Q: A tryptophan, with its broad aromatic ring, stands out in a largely helical site on Ribonuclease VapC from Rhizobium. What suits a nanobody to this surface?

The target: MRVIDSSAWIEWLTKSAAGTRLQAEIPERDQCIVPTIVQLELSKWLAREKDEEAVDSFIAYTATCMVVSLDTTLARRAAEISAAHKLATADAIIYATAERHDADILTCDAHFKDLERVIYIDKKD

The starting nanobody: QLQLQESGPGLVKPSETLSLTCTVSGGSISDRFYGWSWIRQPPGKGLEWIGHISDKGGTNYNPSLKNRVTISVDTSKNQFSLKLSSVTAADTAVYYCARSLLEGIYSGSRGQGTLVTVSS

Here is the predicted structure of the unmutated complex.
Amino acid sequence: MRVIDSSAWIEWLTKSAAGTRLQAEIPERDQCIVPTIVQLELSKWLAREKDEEAVDSFIAYTATCMVVSLDTTLARRAAEISAAHKLATADAIIYATAERHDADILTCDAHFKDLERVIYIDKKD
Amino acid sequence: QLQLQESGPGLVKPSETLSLTCTVSGGSISDRFYGWSWIRQPPGKGLEWIGHISDKGGTNYNPSLKNRVTISVDTSKNQFSLKLSSVTAADTAVYYCARSLLEGIYSGSRGQGTLVTVSS
Repeated sequence: MRVIDSSAWIEWLTKSAAGTRLQAEIPERDQCIVPTIVQLELSKWLAREKDEEAVDSFIAYTATCMVVSLDTTLARRAAEISAAHKLATADAIIYATAERHDADILTCDAHFKDLERVIYIDKKD
Repeated sequence: QLQLQESGPGLVKPSETLSLTCTVSGGSISDRFYGWSWIRQPPGKGLEWIGHISDKGGTNYNPSLKNRVTISVDTSKNQFSLKLSSVTAADTAVYYCARSLLEGIYSGSRGQGTLVTVSS
């Protein structure tokens, strides 16, 4: 099981150098966990940078994955993680979601770099 | 406005190669954001993803068809194509070309479809 962070989605969808390198790390859909905060972040980015067809296509793809909503227990745990690791709210929710499902996190965001469960792909490599 | 149009023979003999072309208009096949897919619908069955090609030529194919499928792009003609080798009656279907963000999702623009019948 693996969570793909918003930064990794962006690199993969734009087919950047980092997106090409992380291709081998993309899980099968039934092994892909999608926090709804990632759906929010990608929907905002895609609507701004592309169009509504791109948003609809992304949402449709993630609907074939394991979509995880932010519930009360997860929100409380994310608050603890945010304080302990000094993560922004969205990143803490993503981390808490991975932790709950005993999953790792695929990311290009350096804020995750040295944390447990993290597969970090540097954008500049 | 983006439009996709399938073309090719409607009848193919068993054991031969099915060959289709998709012509893209109202947009560029070199759009770095989108890829290009072939899908099909056998009579009385659901949609089946065949494969996907990026603007840079990277391909992904349905594992069940993988050894028989080739998808290619011709950027100078704004076209991409499907070759499916060693066809049988099971390959009779309506074939669609589509623009897709990711493989296996057909929520965007697609062609009208073309029926290909495999028959002696």

A: The structures and outcomes here are all predictions, with no affinity measurements behind them. Numbering is sequential along each chain, not an antibody scheme, and substitutions are always in the binder.

Q: What does D31E/I105F do, in CDR1 and CDR3? The start has no reliable pose to show earlier contacts.

A: The modelled interface improves, and both are kept. Glu31 forms a salt bridge with target Lys50, while Phe105 rests against target Arg29, Ala60 and Tyr61. Longer reach and a broader ring may both help, but their shares cannot be separated.

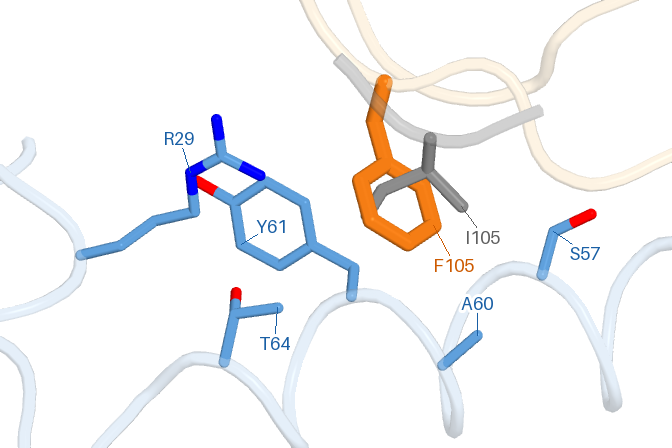
I105F beside target Arg29, Ala60 and Tyr61, with the old side chain gray, the new orange and target residues blue. The close-ups each come from a single predicted structure, whose polar contacts are dashed; only those that persist from model to model count as bonds in the text.

Q: And L101I/F105V? Leu101 touches target Leu13, Ala54, Ser57 and Phe58; Phe105 has the contacts just described.

A: The pair is predicted to be tolerated, but is not kept. Ile101 loses target Leu13, and Val105 reaches only target Tyr61. Binder Phe33 shifts and the Glu31 salt bridge goes, so the contacts do not readily explain the even result.

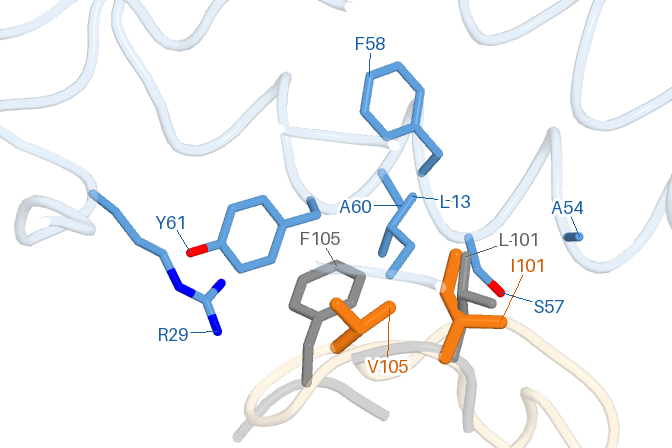
L101I/F105V near target Leu13, Phe58 and Tyr61.

Q: Arg99 in CDR3 pairs with target Glu53. What about R99G?

A: Computed binding goes down sharply, leaving no dependable pose. Glycine removes the positive charge and may also loosen the loop.

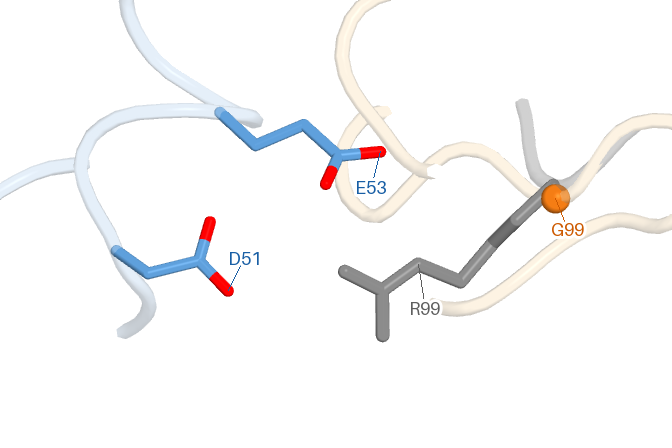
R99G overlaid on the earlier pose, beside target Asp51 and Glu53.

Q: What of E31D/F33N? Glu31 pairs with target Lys50. Phe33 lies against target Thr14, Trp45, Glu49 and Lys50, with a backbone hydrogen bond to Lys15.

A: This mutant is predicted to bind worse and cannot be placed reliably. Either the shorter acid or the lost ring could be responsible.

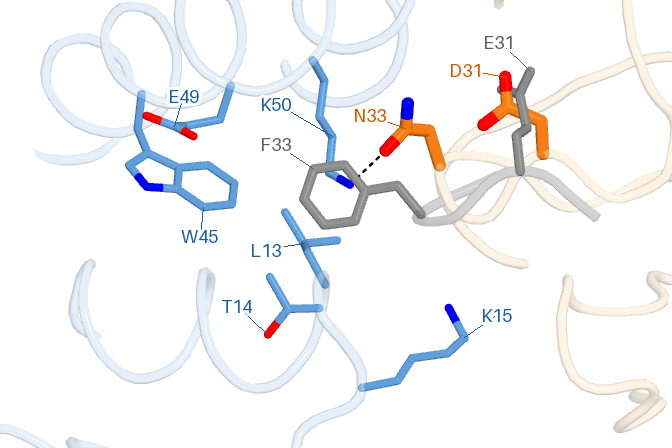
E31D/F33N near target Thr14, Trp45 and Lys50.

Q: And F33Q alone, replacing that same ring?

A: The predicted effect is strongly negative, with no settled pose. A polar amide probably covers this partly hydrophobic patch poorly.

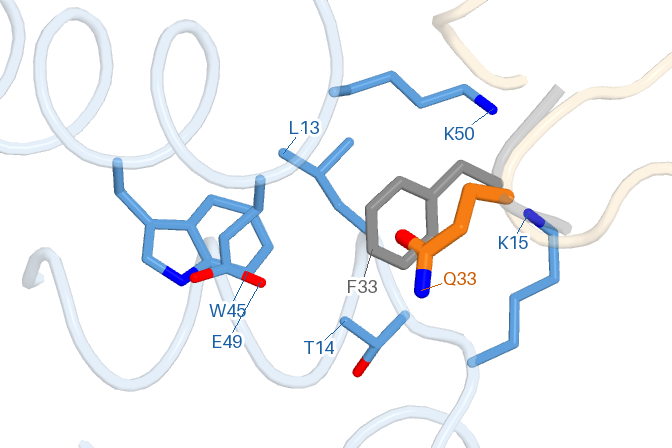
F33Q overlaid on the earlier pose, near target Thr14, Trp45 and Lys50.

Q: How does Y34V/F105W fare? Tyr34 in CDR1 touches target Lys50, Asp51 and Ala54, hydrogen bonding to Asp51 and the Ala54 backbone. Phe105 meets target Arg29, Ala60 and Tyr61.

A: The modelled interface deteriorates severely, and no clear pose remains. Valine cannot supply tyrosine's hydroxyl, and tryptophan may be too bulky; neither is tested alone.

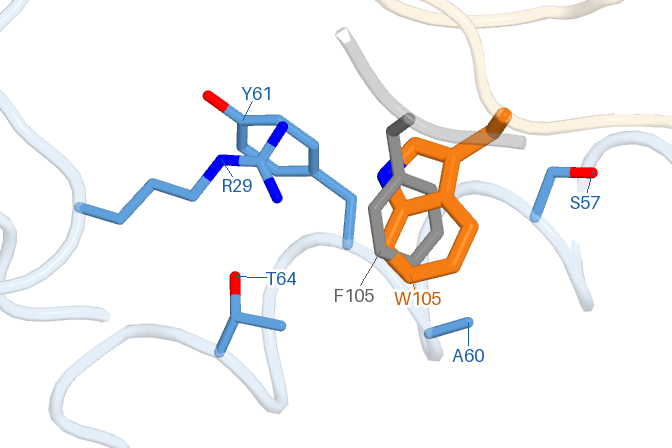
F105W beside target Arg29, Ala60 and Tyr61.

Q: What if F33T replaces the ring lying against target Thr14 and Trp45?

A: It is predicted to be very damaging, and the placement becomes uncertain. Small, polar threonine likely offers too little hydrophobic surface.

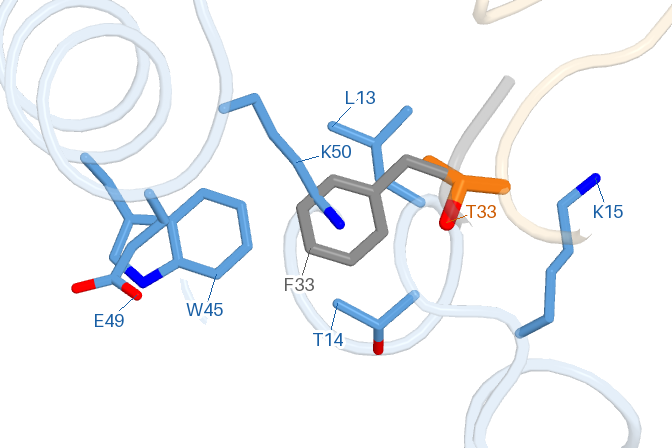
F33T near target Thr14, Trp45 and Lys50.

Q: Arg32 in CDR1 only grazes target Lys50. What does R32E do?

A: Computed binding goes up, making this the best design so far. Glu32 has no lasting contact. Binder Phe33 trades target Trp45 and Glu49 for Leu13, Leu46 and Ala54, and binder Glu31 loses its salt bridge. Relief of charge repulsion near the target lysine is a plausible reason.

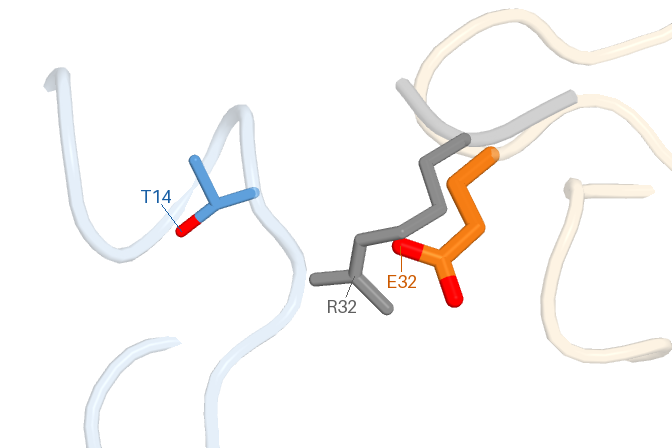
R32E with target Thr14.

Q: And Y34I/R99Y? Tyr34 now touches target Asp51, Glu53 and Ala54, keeping its hydrogen bonds, and Arg99 pairs with target Glu53.

A: The mutant is predicted to bind far worse, without a credible pose. It probably suffers from losing partners for the target's acidic residues, though neither substitution is isolated.

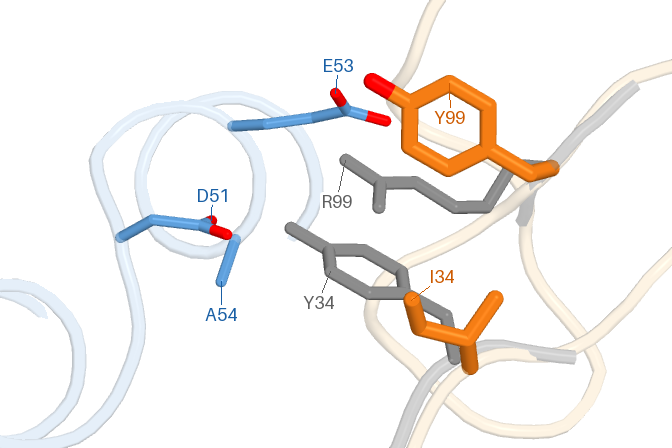
Y34I/R99Y overlaid on the earlier pose, beside target Asp51, Glu53 and Ala54.

Q: Gly104 in CDR3 makes a backbone hydrogen bond to target Arg29. What about G104K?

A: The predicted effect is neutral, so glycine stays. Lys104 merely brushes that arginine, binder Phe105 loses contact with it, and binder Glu103 loses a hydrogen bond to target Gln23. These contacts may contribute little.

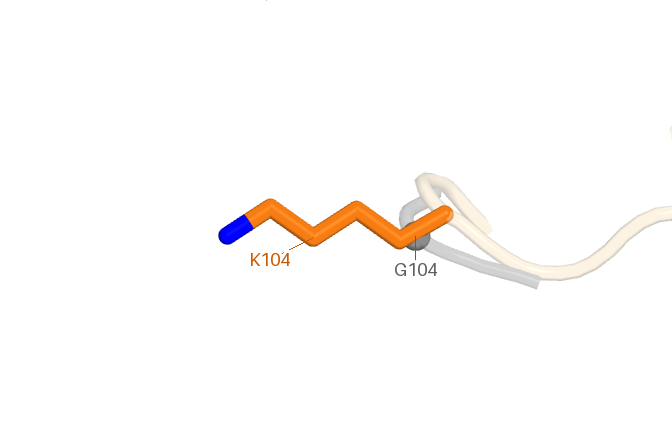
G104K, with no target residue near enough to draw.

Q: Leu102 in CDR3 sits against target Trp12, Leu13 and Tyr61. What happens with L102F?

A: It is predicted to be advantageous and is carried forward. Phe102 keeps those neighbors and adds target Trp9, Ser57 and Phe58, although contacts with target Lys15 and Gln23 drop away elsewhere. The larger ring seems to fill this aromatic patch more fully.

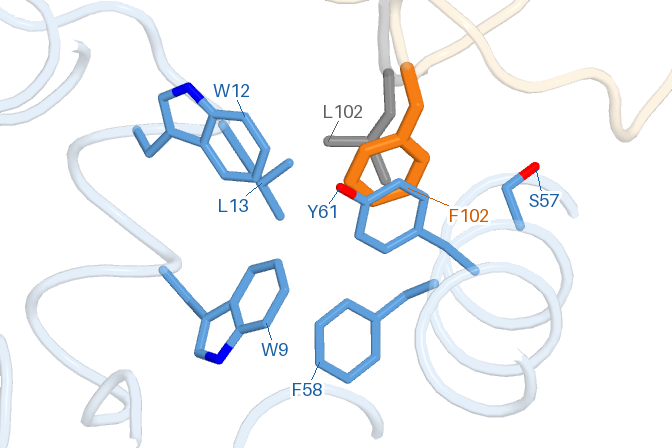
L102F among target Trp9, Trp12, Phe58 and Tyr61.

Q: Binder Phe33 now touches target Leu13, Lys50 and Ala54, with its backbone bond to Lys15. What does F33L do?

A: Computed binding holds steady, and phenylalanine stays. Leu33 meets target Leu13, Thr14, Trp45 and Lys50. CDR1 gains contacts with that lysine while CDR3 loses some of its own. Hydrophobic bulk appears sufficient here without aromaticity.

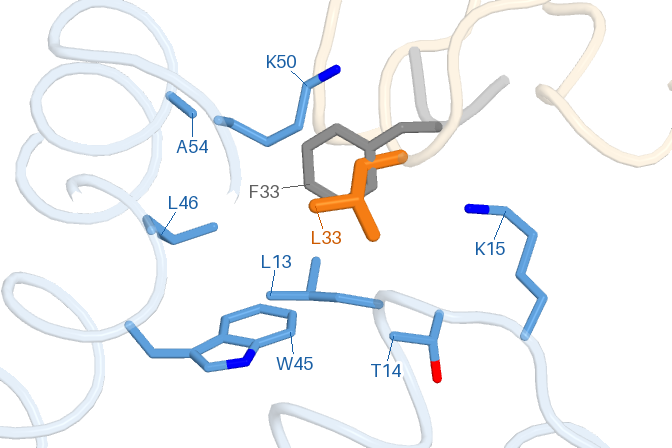
F33L near target Leu13, Thr14, Trp45 and Lys50.

Q: And S30I, at a CDR1 serine with no consistent target contact?

A: The predicted effect is negative. Ile30 finds no steady partner either, but binder Phe33 gives up target Leu13, Ala54 and the Lys15 bond for Thr14 and Trp45. The cost may come indirectly, through loop shape.

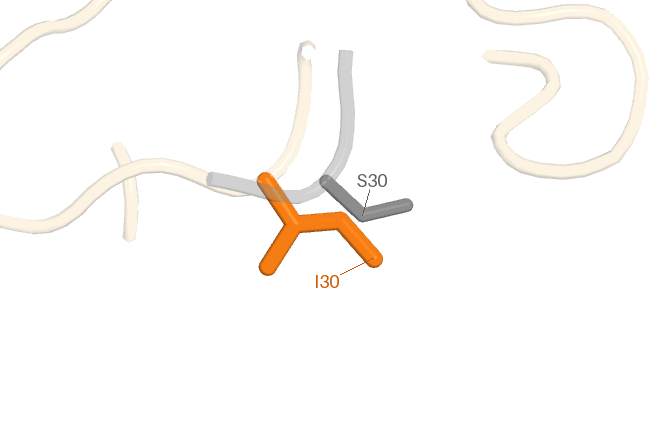
S30I, with no target residue within drawing range.

Q: What about I29V/F33L? Ile29 in CDR1 has no regular target partner, and Phe33 still meets target Leu13, Lys15, Lys50 and Ala54.

A: The mutant is predicted to bind about equally well and is not adopted. Leu33 sits as it does with F33L alone, and Val29 makes no stable contact, suggesting that the trim matters little.

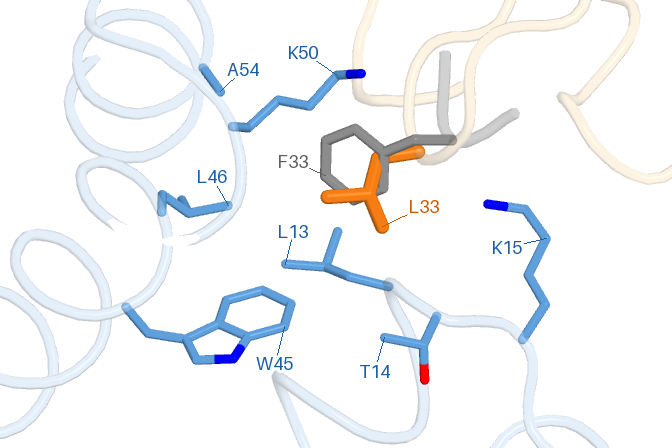
F33L beside target Leu13, Trp45 and Lys50.

Q: And F33L/Y106P? Phe33 has those same partners, while Tyr106 in CDR3 has no persistent one.

A: The modelled interface improves, and both join the best design so far. Leu33 again meets target Leu13, Thr14, Trp45 and Lys50, and binder Glu31, Glu32 and Tyr34 engage that lysine. Since F33L alone is neutral, proline likely makes the difference. It has no steady target contact, but may restrain CDR3 in a useful shape.

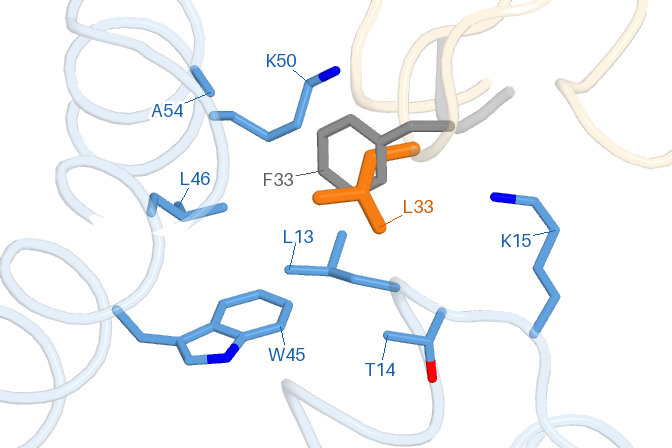
F33L with target Leu13, Thr14, Trp45 and Lys50.

Q: What does N60S/G108P do? Asn60 in CDR2 has no sustained contact, and Gly108 in CDR3 skims target Glu53 and Ser57.

A: Computed binding is essentially unchanged, so neither is kept. Ser60 remains unengaged. Pro108 leans on target Glu53, but binder Ser107 and Ser109 lose hydrogen bonds to target Ser57 and Glu53, perhaps cancelling any gain.

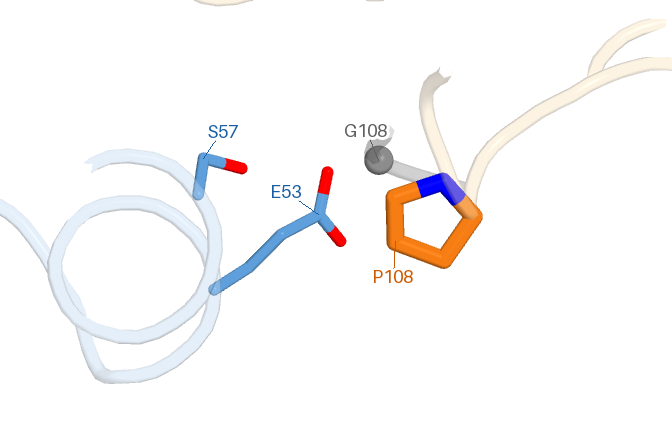
G108P beside target Glu53 and Ser57.

Q: Which design comes out best overall?

A: The one carrying D31E/R32E/F33L/L102F/I105F/Y106P. It is predicted to bind far better than the start, with a confidently modelled interface.

Its sequence: QLQLQESGPGLVKPSETLSLTCTVSGGSISEELYGWSWIRQPPGKGLEWIGHISDKGGTNYNPSLKNRVTISVDTSKNQFSLKLSSVTAADTAVYYCARSLFEGFPSGSRGQGTLVTVSS

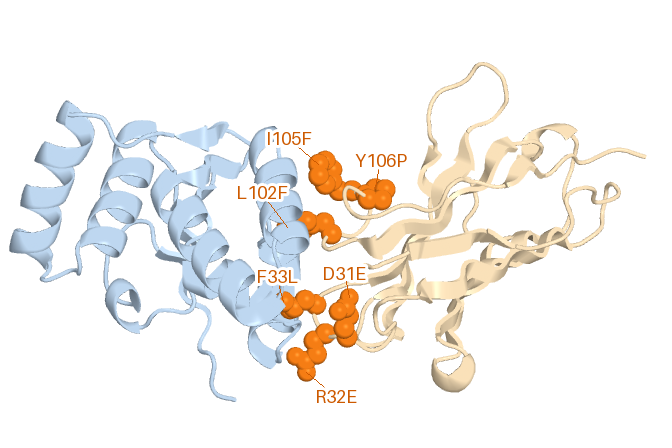
The whole final complex, target pale blue and binder pale orange, with side chains that differ from the start as orange spheres.

Q: So what does this target want from a binder?

A: The predictions favor hydrophobic CDR3 side chains against its helices: Phe102 among target Trp9, Trp12, Leu13, Phe58 and Tyr61, flanked by binder Leu101 and Phe105, where isoleucine and valine together are tolerated. Binder position 33 needs a sizeable hydrophobic residue, leucine or phenylalanine.

They also favor matched polar groups: binder Arg99 and Tyr34 at target Asp51 and Glu53, glutamates at binder positions 31 and 32 near target Lys50, and binder Asp55, never varied, opposite target Lys15. Proline at binder position 106 appears to help indirectly.

In the binder, they disfavor polar residues at 33, isoleucine at 30 and removal of Arg99. Replacing Tyr34 also looks risky, though that evidence comes only from paired substitutions.